User: What surface does this minibinder cover on its target, pyruvate synthase subunit PorC?

Target sequence: MIEIRFHGRGGQGAVTAAEILAKAAFYDGKYSQAFPFFGVERRGAPVLAFVRIDNKPIRIRYQVYKPNYVIVLDDKLVESVDVFKGLHEPAVVVINSKNEIKKEGVKIYSVDATNIALETLGSPIVNTAMLGAFVGATKIIKLDSLIKAIKNSFKDKIGEKNAKAAVKGYESVVG

Starting binder sequence: MTEEERIEYQLEEAGISLFSYYEEYGEKAIERMAKFLKDDKDLQEHQKEIAKFFKEKLKDKEKAKFFEKFLKRVKELQ

Modelled complex:
């Protein structure tokens, strides 16, 4: 079983990103689940979302305490939230940041997803660029399955723009 | 969730993200976003959908005022 935790702030699309990734896993022939966990509701408050992926039906429904992977949509969260909490092997983190971030025992991919989103969507909505980077970094889901999930999750031309953002995110980590 | 509910949730997420960017960077945020939107009719239509959603469905006057200011700047740069 693969367990993934998303860290974002309200409005950054952590829940939508988790739902898209779970749908992409389904297109890859996997079982998956996605679900949010909201803390105290306020503008800009931390938001968690979770994805589980497995080759067999998933019976558990509690939050992810020991993720294999973490996706951080806003690097400002690193200063206020322990985004590494419970992380274990293979211990990969993909983070939206202009800056290189290092942590012993953790493989960290920094992606300027805000810039990718501005260039492709005209707005700082980073979730699909970050999903592209995640798929590029970990290879747990086929890029084609992610693109299909994105196009099925948004209206026609906005889906195409989001797919382009995901491809750019993917390319930023695989070259 | 229905397709309509999903679309509305996405419009809300997008609008909050745009407004948060403006809160952080002020007028520079408007200039940067408008620069990328001015030549893309599909993205401009999407921004109009976001603005309409916040004004008419959510009745969020503060964000609606921001979206009107933003769209005005996009027009000025065309």
């Amino acid at each position: 079983m693969i367990e993934i935790r998303f860290h974002g702030r309200g409005g950054q699309g952590a829940v939508t990103a988790a739902e898209i990734l779970a749908k992409a896993a389904f297109y890859d022939g996997k079982y998956s689940q996605a679900f949010p966990f909201f803390g105290v509701e306020r503008r800009g408050a931390p938001v968690l979302a979770f994805v589980r992926i497995d080759n067999k039906p998933i019976r558990i429904r509690y939050q992810v305490y020991k993720p294999n992977y973490v996706i951080v949509l806003d690097d400002k969260l690193v200063e206020s939230v322990d985004v590494f909490k419970g992380l274990h092997e293979p211990a990969v983190v993909v983070i939206n940041s202009k800056n290189e971030i290092k942590k012993e025992g953790v493989k960290i991919y920094s992606v300027d997803a805000t810039n990718i989103a501005l260039e492709t969507l005209g707005s700082p909505i980073v979730n699909t660029a970050m999903l592209g980077a995640f798929v590029g970094a970990t290879k747990i889901i086929k890029l084609d399955s992610l693109i299909k999930a994105i196009k099925n999750s948004f209206k026609d031309k906005i889906g195409e723009k989001n797919a382009k953002a995901a491809v750019k995110g993917y390319e930023s980590v695989v070259g | 969730m229905t397709e309509e509910e999903r679309i509305e949730y996405q419009l809300e997420e997008a609008g909050i993200s745009l407004f948060s960017y403006y809160e952080e960077y002020g007028e520079k945020a408007i200039e940067r976003m408008a620069k990328f939107l001015k030549d893309d009719k599909d993205l401009q239509e999407h921004q109009k959908e976001i603005a309409k959603f916040f004004k008419e469905k959510l009745k969020d006057k503060e964000k609606a005022k921001f979206f009107e200011k933003f769209l005005k700047r996009v027009k000025e740069l065309q």

Reply: The helical, 78-residue binder covers the target's glycine-rich loop around G11, the stretch from L118 to I125, and a lysine-rich edge from K155 to K161. All structures and binding changes described here are computational predictions rather than observations. Each variant is built on the best design so far, called the reference, and compared with it.

User: Binder D40, in a loop, forms a salt bridge with target K161. What does D40Q do?

Reply: It scores below the reference. No reliable pose emerges, but losing the negative charge beside that lysine is a plausible cause.

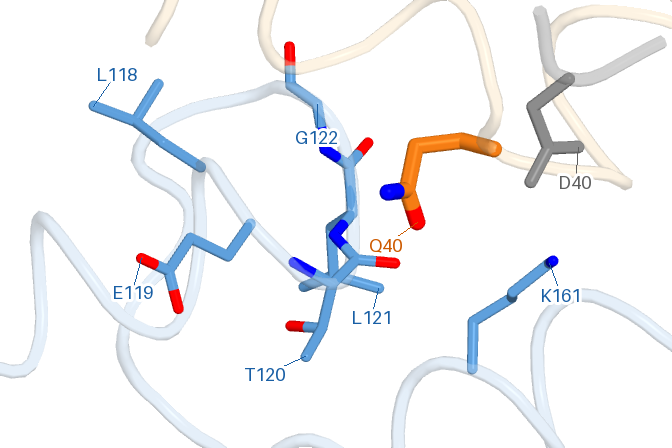
D40Q laid onto the reference pose near target L118 to G122 and K161, with the old side chain gray, the new one orange and target residues blue. The close-ups each come from a single predicted structure, whose polar contacts are dashed; a bond that most other predictions lack is treated as absent in the text.

User: In binder helix 2, F36 rests against target L118 and E119. What about F36V?

Reply: The calculation strongly favors it, and it becomes the reference. V36 touches target G122, as binder M33 now does too. Binder E13 gains contact with target G11, while binder E23 loses its salt bridge to target R43. The smaller side chain may let helix 2 settle closer to the target loop.

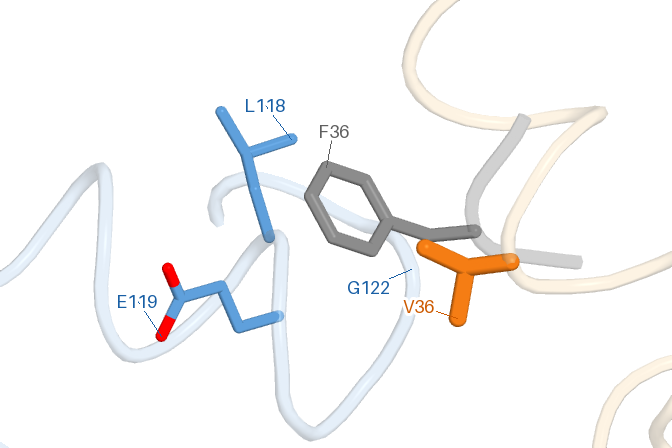
F36V with target L118, E119 and G122.

User: A14 in binder helix 1 touches target I125. How does A14I fare?

Reply: It is predicted to destabilize the complex. The binder adopts a different pose, in which I14 has no consistent target contact. The original arrangement probably lacks room for a branched side chain.

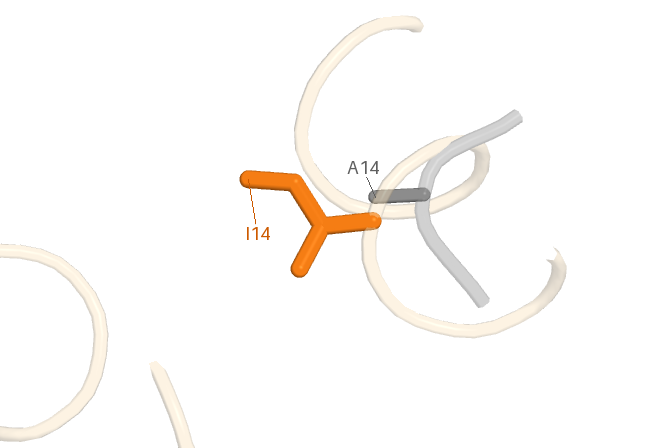
A14I, with the old binder laid onto the new pose and no target residue close enough to draw.

User: Binder S17 grazes target G11, P124 and I125, M33 meets G122 and S123, and D40 pairs with K161. What happens with S17Q, M33K and D40L together?

Reply: This variant scores far below the reference, and its placement is uncertain. Crowding at 17, a charge at 33 and the missing acid at 40 could each contribute.

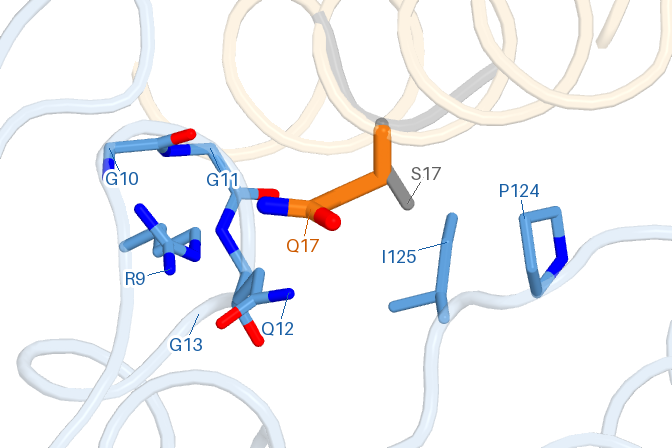
S17Q laid onto the reference pose, near target R9 to G13, P124 and I125.

User: Binder Y9 touches target V15, R32 hydrogen-bonds to N115 and touches L118, and H46 lies against I158. What about Y9K, R32K and H46F?

Reply: Predicted affinity is about the same, so the reference stays. K9 forms a salt bridge with target E19, K32 keeps L118 but loses the hydrogen bond, and F46 still meets I158. Binder E13 also loses contact with target G11. Gains and losses may cancel.

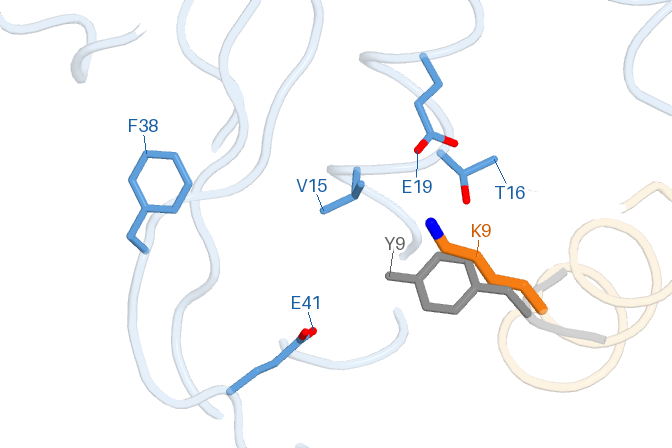
Y9K with target V15, T16, E19, F38 and E41.

User: R6 in binder helix 1 touches target S153 and hydrogen-bonds to its backbone. What does R6F do?

Reply: It is expected to reduce affinity sharply. The ring lies against target T16, E19 and S153 but cannot make the hydrogen bond. In this background, the added packing apparently does not compensate.

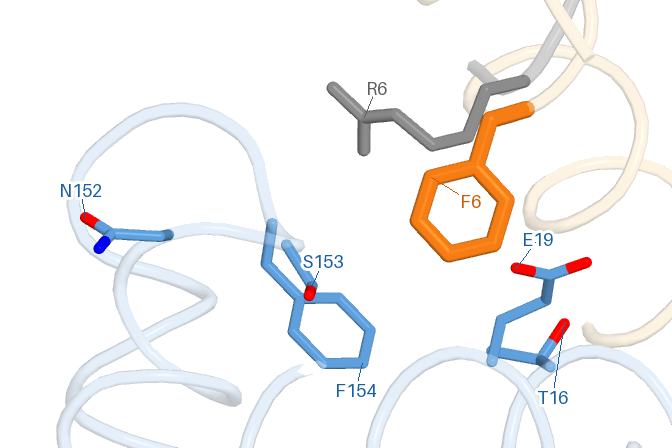
R6F with target T16, E19 and N152 to F154.

User: Binder E13 touches target G11 and G13 and hydrogen-bonds to T16. In helix 3, L43 meets target L121 and K161, and H46 meets I158. How do E13K, L43E and H46E fare together?

Reply: They are heavily disfavored by the calculation, which finds no dependable pose. Reversing the charge by the glycine-rich loop could be costly, as could placing acids against hydrophobic residues, but these effects cannot be separated.

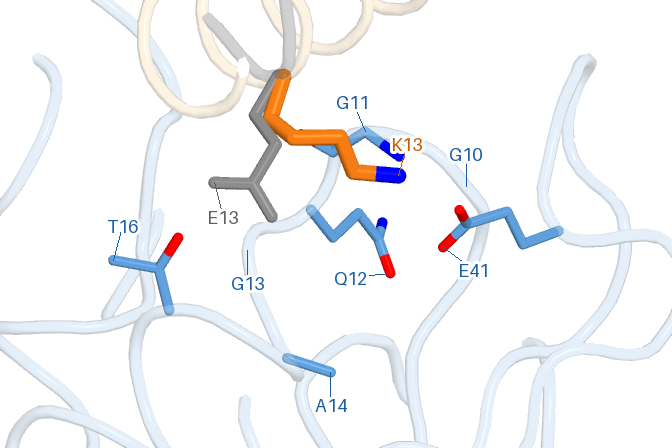
E13K laid onto the reference pose, near target G10 to A14, T16 and E41.

User: What about Y9K, H46L and K48L? Binder Y9 touches target V15 and H46 touches I158, while K48 has no regular partner on the target.

Reply: The variant scores roughly level with the reference and is not kept. K9 again pairs with target E19, L46 keeps the I158 contact, and L48 stays unengaged. Position 46 seems to tolerate different uncharged side chains.

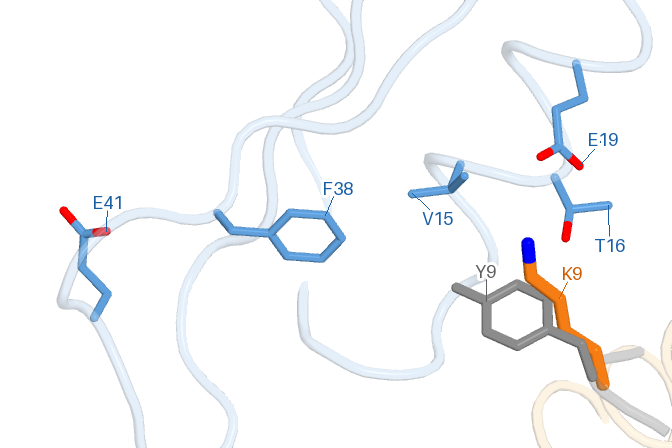
Y9K in this combination, with target V15, T16, E19, F38 and E41.

User: Binder A14 contacts target I125, R32 contacts N115 and L118, and D42 contacts K157. What follows from A14M, R32F and D42W?

Reply: They are predicted to destabilize the complex greatly. The pose changes, with F32 at target V15 and F38, W42 at target K23, and M14 lacking a lasting contact. As with A14I, bulk at 14 may displace the binder, though the other mutations could share responsibility.

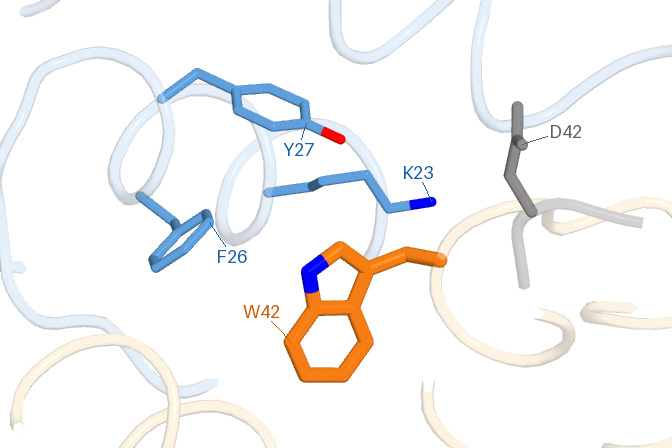
D42W near target K23, F26 and Y27, with the old binder laid onto the new pose.

User: Binder L43 sits against target L121 and K161. What does L43Q do alone?

Reply: It scores far below the reference. Q43 touches target I158 instead. Binder S17 gains a hydrogen bond to the target G11 backbone, and binder L18 reaches P124 and I125, yet these apparently cannot replace leucine's hydrophobic fit.

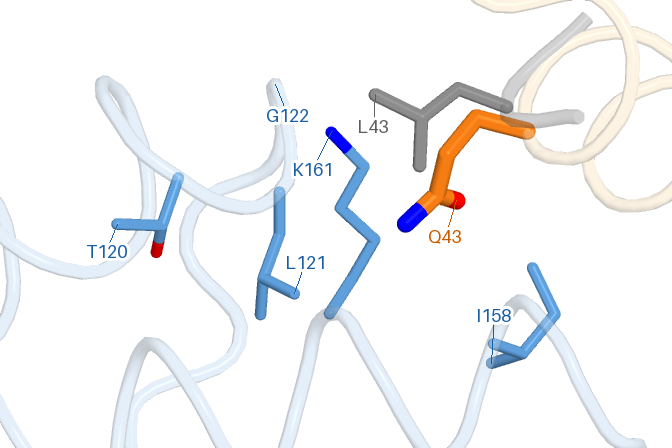
L43Q with target T120 to G122, I158 and K161.

User: Binder R6 bonds to the target S153 backbone, L37 touches G122, and A64 in helix 4 has no consistent target contact. What about R6F, L37I and A64V?

Reply: Together they are expected to enhance affinity, and all three join F36V in the reference. F6 meets target T16, E19 and S153, I37 keeps G122, and V64 remains unengaged. Binder Q10 gains contact with target T16. Since R6F alone is strongly disfavored, L37I, A64V or both presumably alter how the helices sit, but the contacts do not explain the reversal.

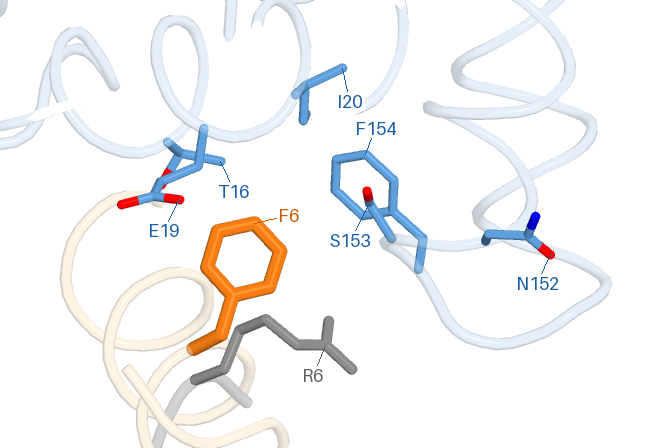
R6F in this combination, with target T16, E19, I20 and N152 to F154.

User: L18 in binder helix 1 leans on target S123. How does L18A compare?

Reply: It is predicted to stabilize the complex and is carried forward. A18 only brushes target S123 and P124, and binder A14 loses target I125. However, binder F6 reaches target I20, while binder E13 presses against target T16 and hydrogen-bonds to the V15 backbone. Trimming the side chain may let helix 1 seat better.

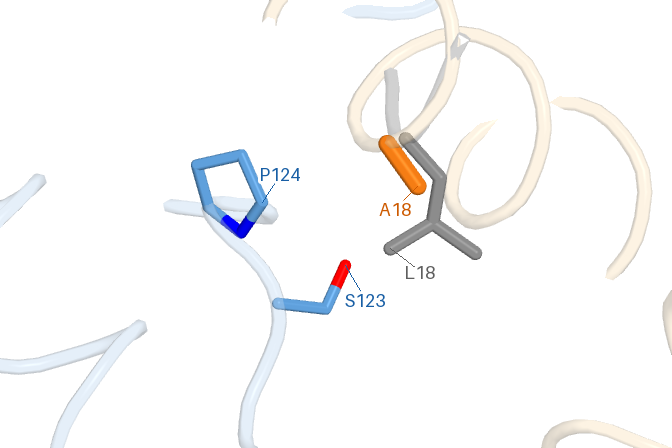
L18A with target S123 and P124.

User: Binder L11 has no regular target partner, I16 touches target G11, and H46 touches I158. What do L11I, I16E and H46D do?

Reply: The combination is disfavored by the calculation. E16 and D46 keep the same partners and I11 gains none, so the contacts offer little explanation. Partly burying the two acids may be the cost.

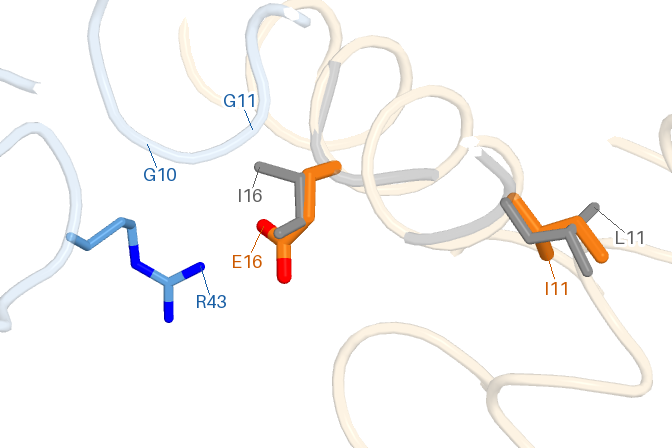
I16E and L11I with target G10, G11 and R43.

User: With binder L43 against target L121 and K161, what about L43Y?

Reply: This is expected to reduce affinity substantially. Tyrosine keeps both partners and adds target I158, but binder M33 loses target S123. The larger, more polar side chain may fit poorly and push helix 2 away.

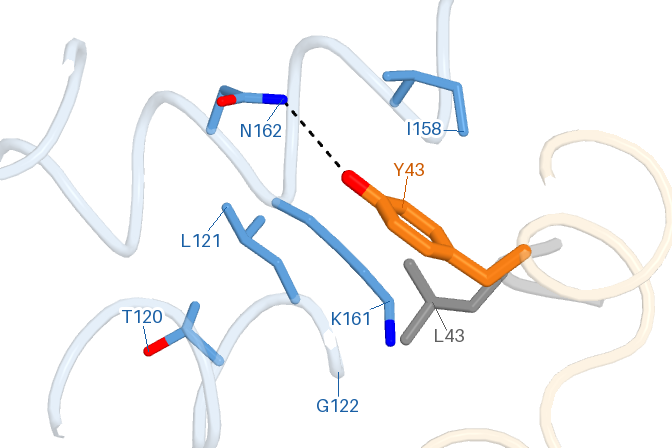
L43Y with target T120 to G122, I158, K161 and N162.

User: Binder D40 still pairs with target K161. What does D40P do?

Reply: The calculation strongly disfavors it. Proline only skims K161, and the salt bridge is gone. Binder F6 loses target I20, Y9 loses target F38, and E13 loses its bond to the V15 backbone. Besides removing the charge, proline may reshape the loop and so disturb helix 1.

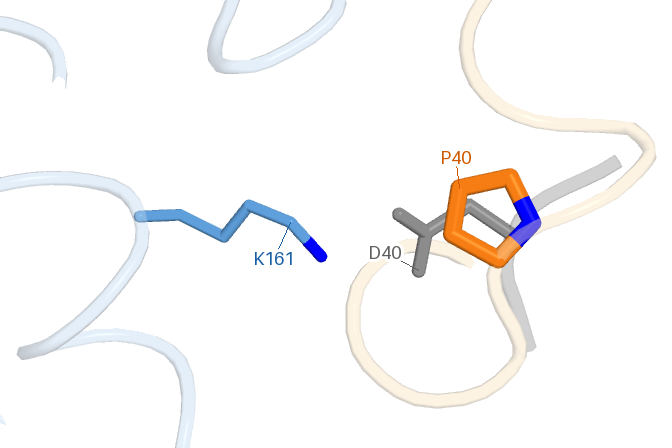
D40P with target K161.

User: Y21 in binder helix 1 lies against target L118 and P124. How does Y21V fare?

Reply: It scores far below the reference. V21 retains only P124, while binder M33 and I37 lose target S123 and G122, respectively. Valine is probably too short to span this patch and support the neighboring contacts.

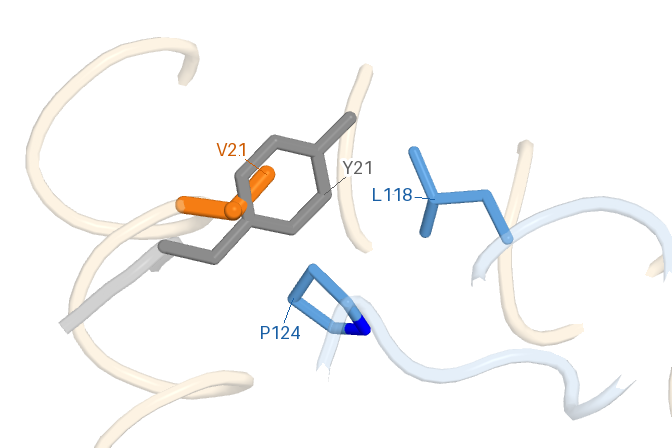
Y21V with target L118 and P124.

User: Which design ranks best overall?

Reply: The one carrying R6F, L18A, F36V, L37I and A64V. It scores far above the start, and its interface is predicted with confidence.

Its sequence: MTEEEFIEYQLEEAGISAFSYYEEYGEKAIERMAKVIKDDKDLQEHQKEIAKFFKEKLKDKEKVKFFEKFLKRVKELQ

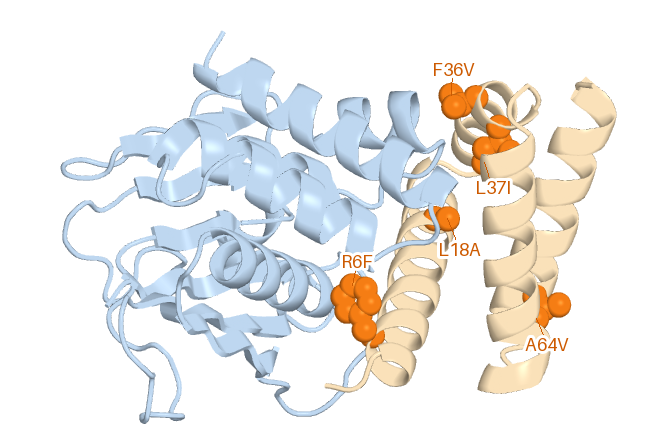
The whole final complex, with the target pale blue, the binder pale orange and side chains that differ from the start as orange spheres.

User: What does this target want from a binder?

Reply: The predictions favor leucine at binder position 43 against target L121 and K161, aspartate at 40 to pair with K161, and a large side chain such as tyrosine at 21 across target L118 and P124. They prefer smaller residues beside the target's G122 to I125 loop, namely valine at 36 and alanine at 14 and 18.

The best design also uses binder E13 to hydrogen-bond with target V15 and T16, though no variant isolates its contribution. Phenylalanine at 6 appears in a favored variant only alongside L37I and A64V. Binder positions 9 and 46 look more tolerant, accepting lysine at 9 and phenylalanine or leucine at 46 in combination.

The predictions argue against adding bulk at 14, shortening 21, removing the acid at 40, or making 43 polar or larger. Less firmly, they also argue against acids at 16 and 46, which face target G11 and I158.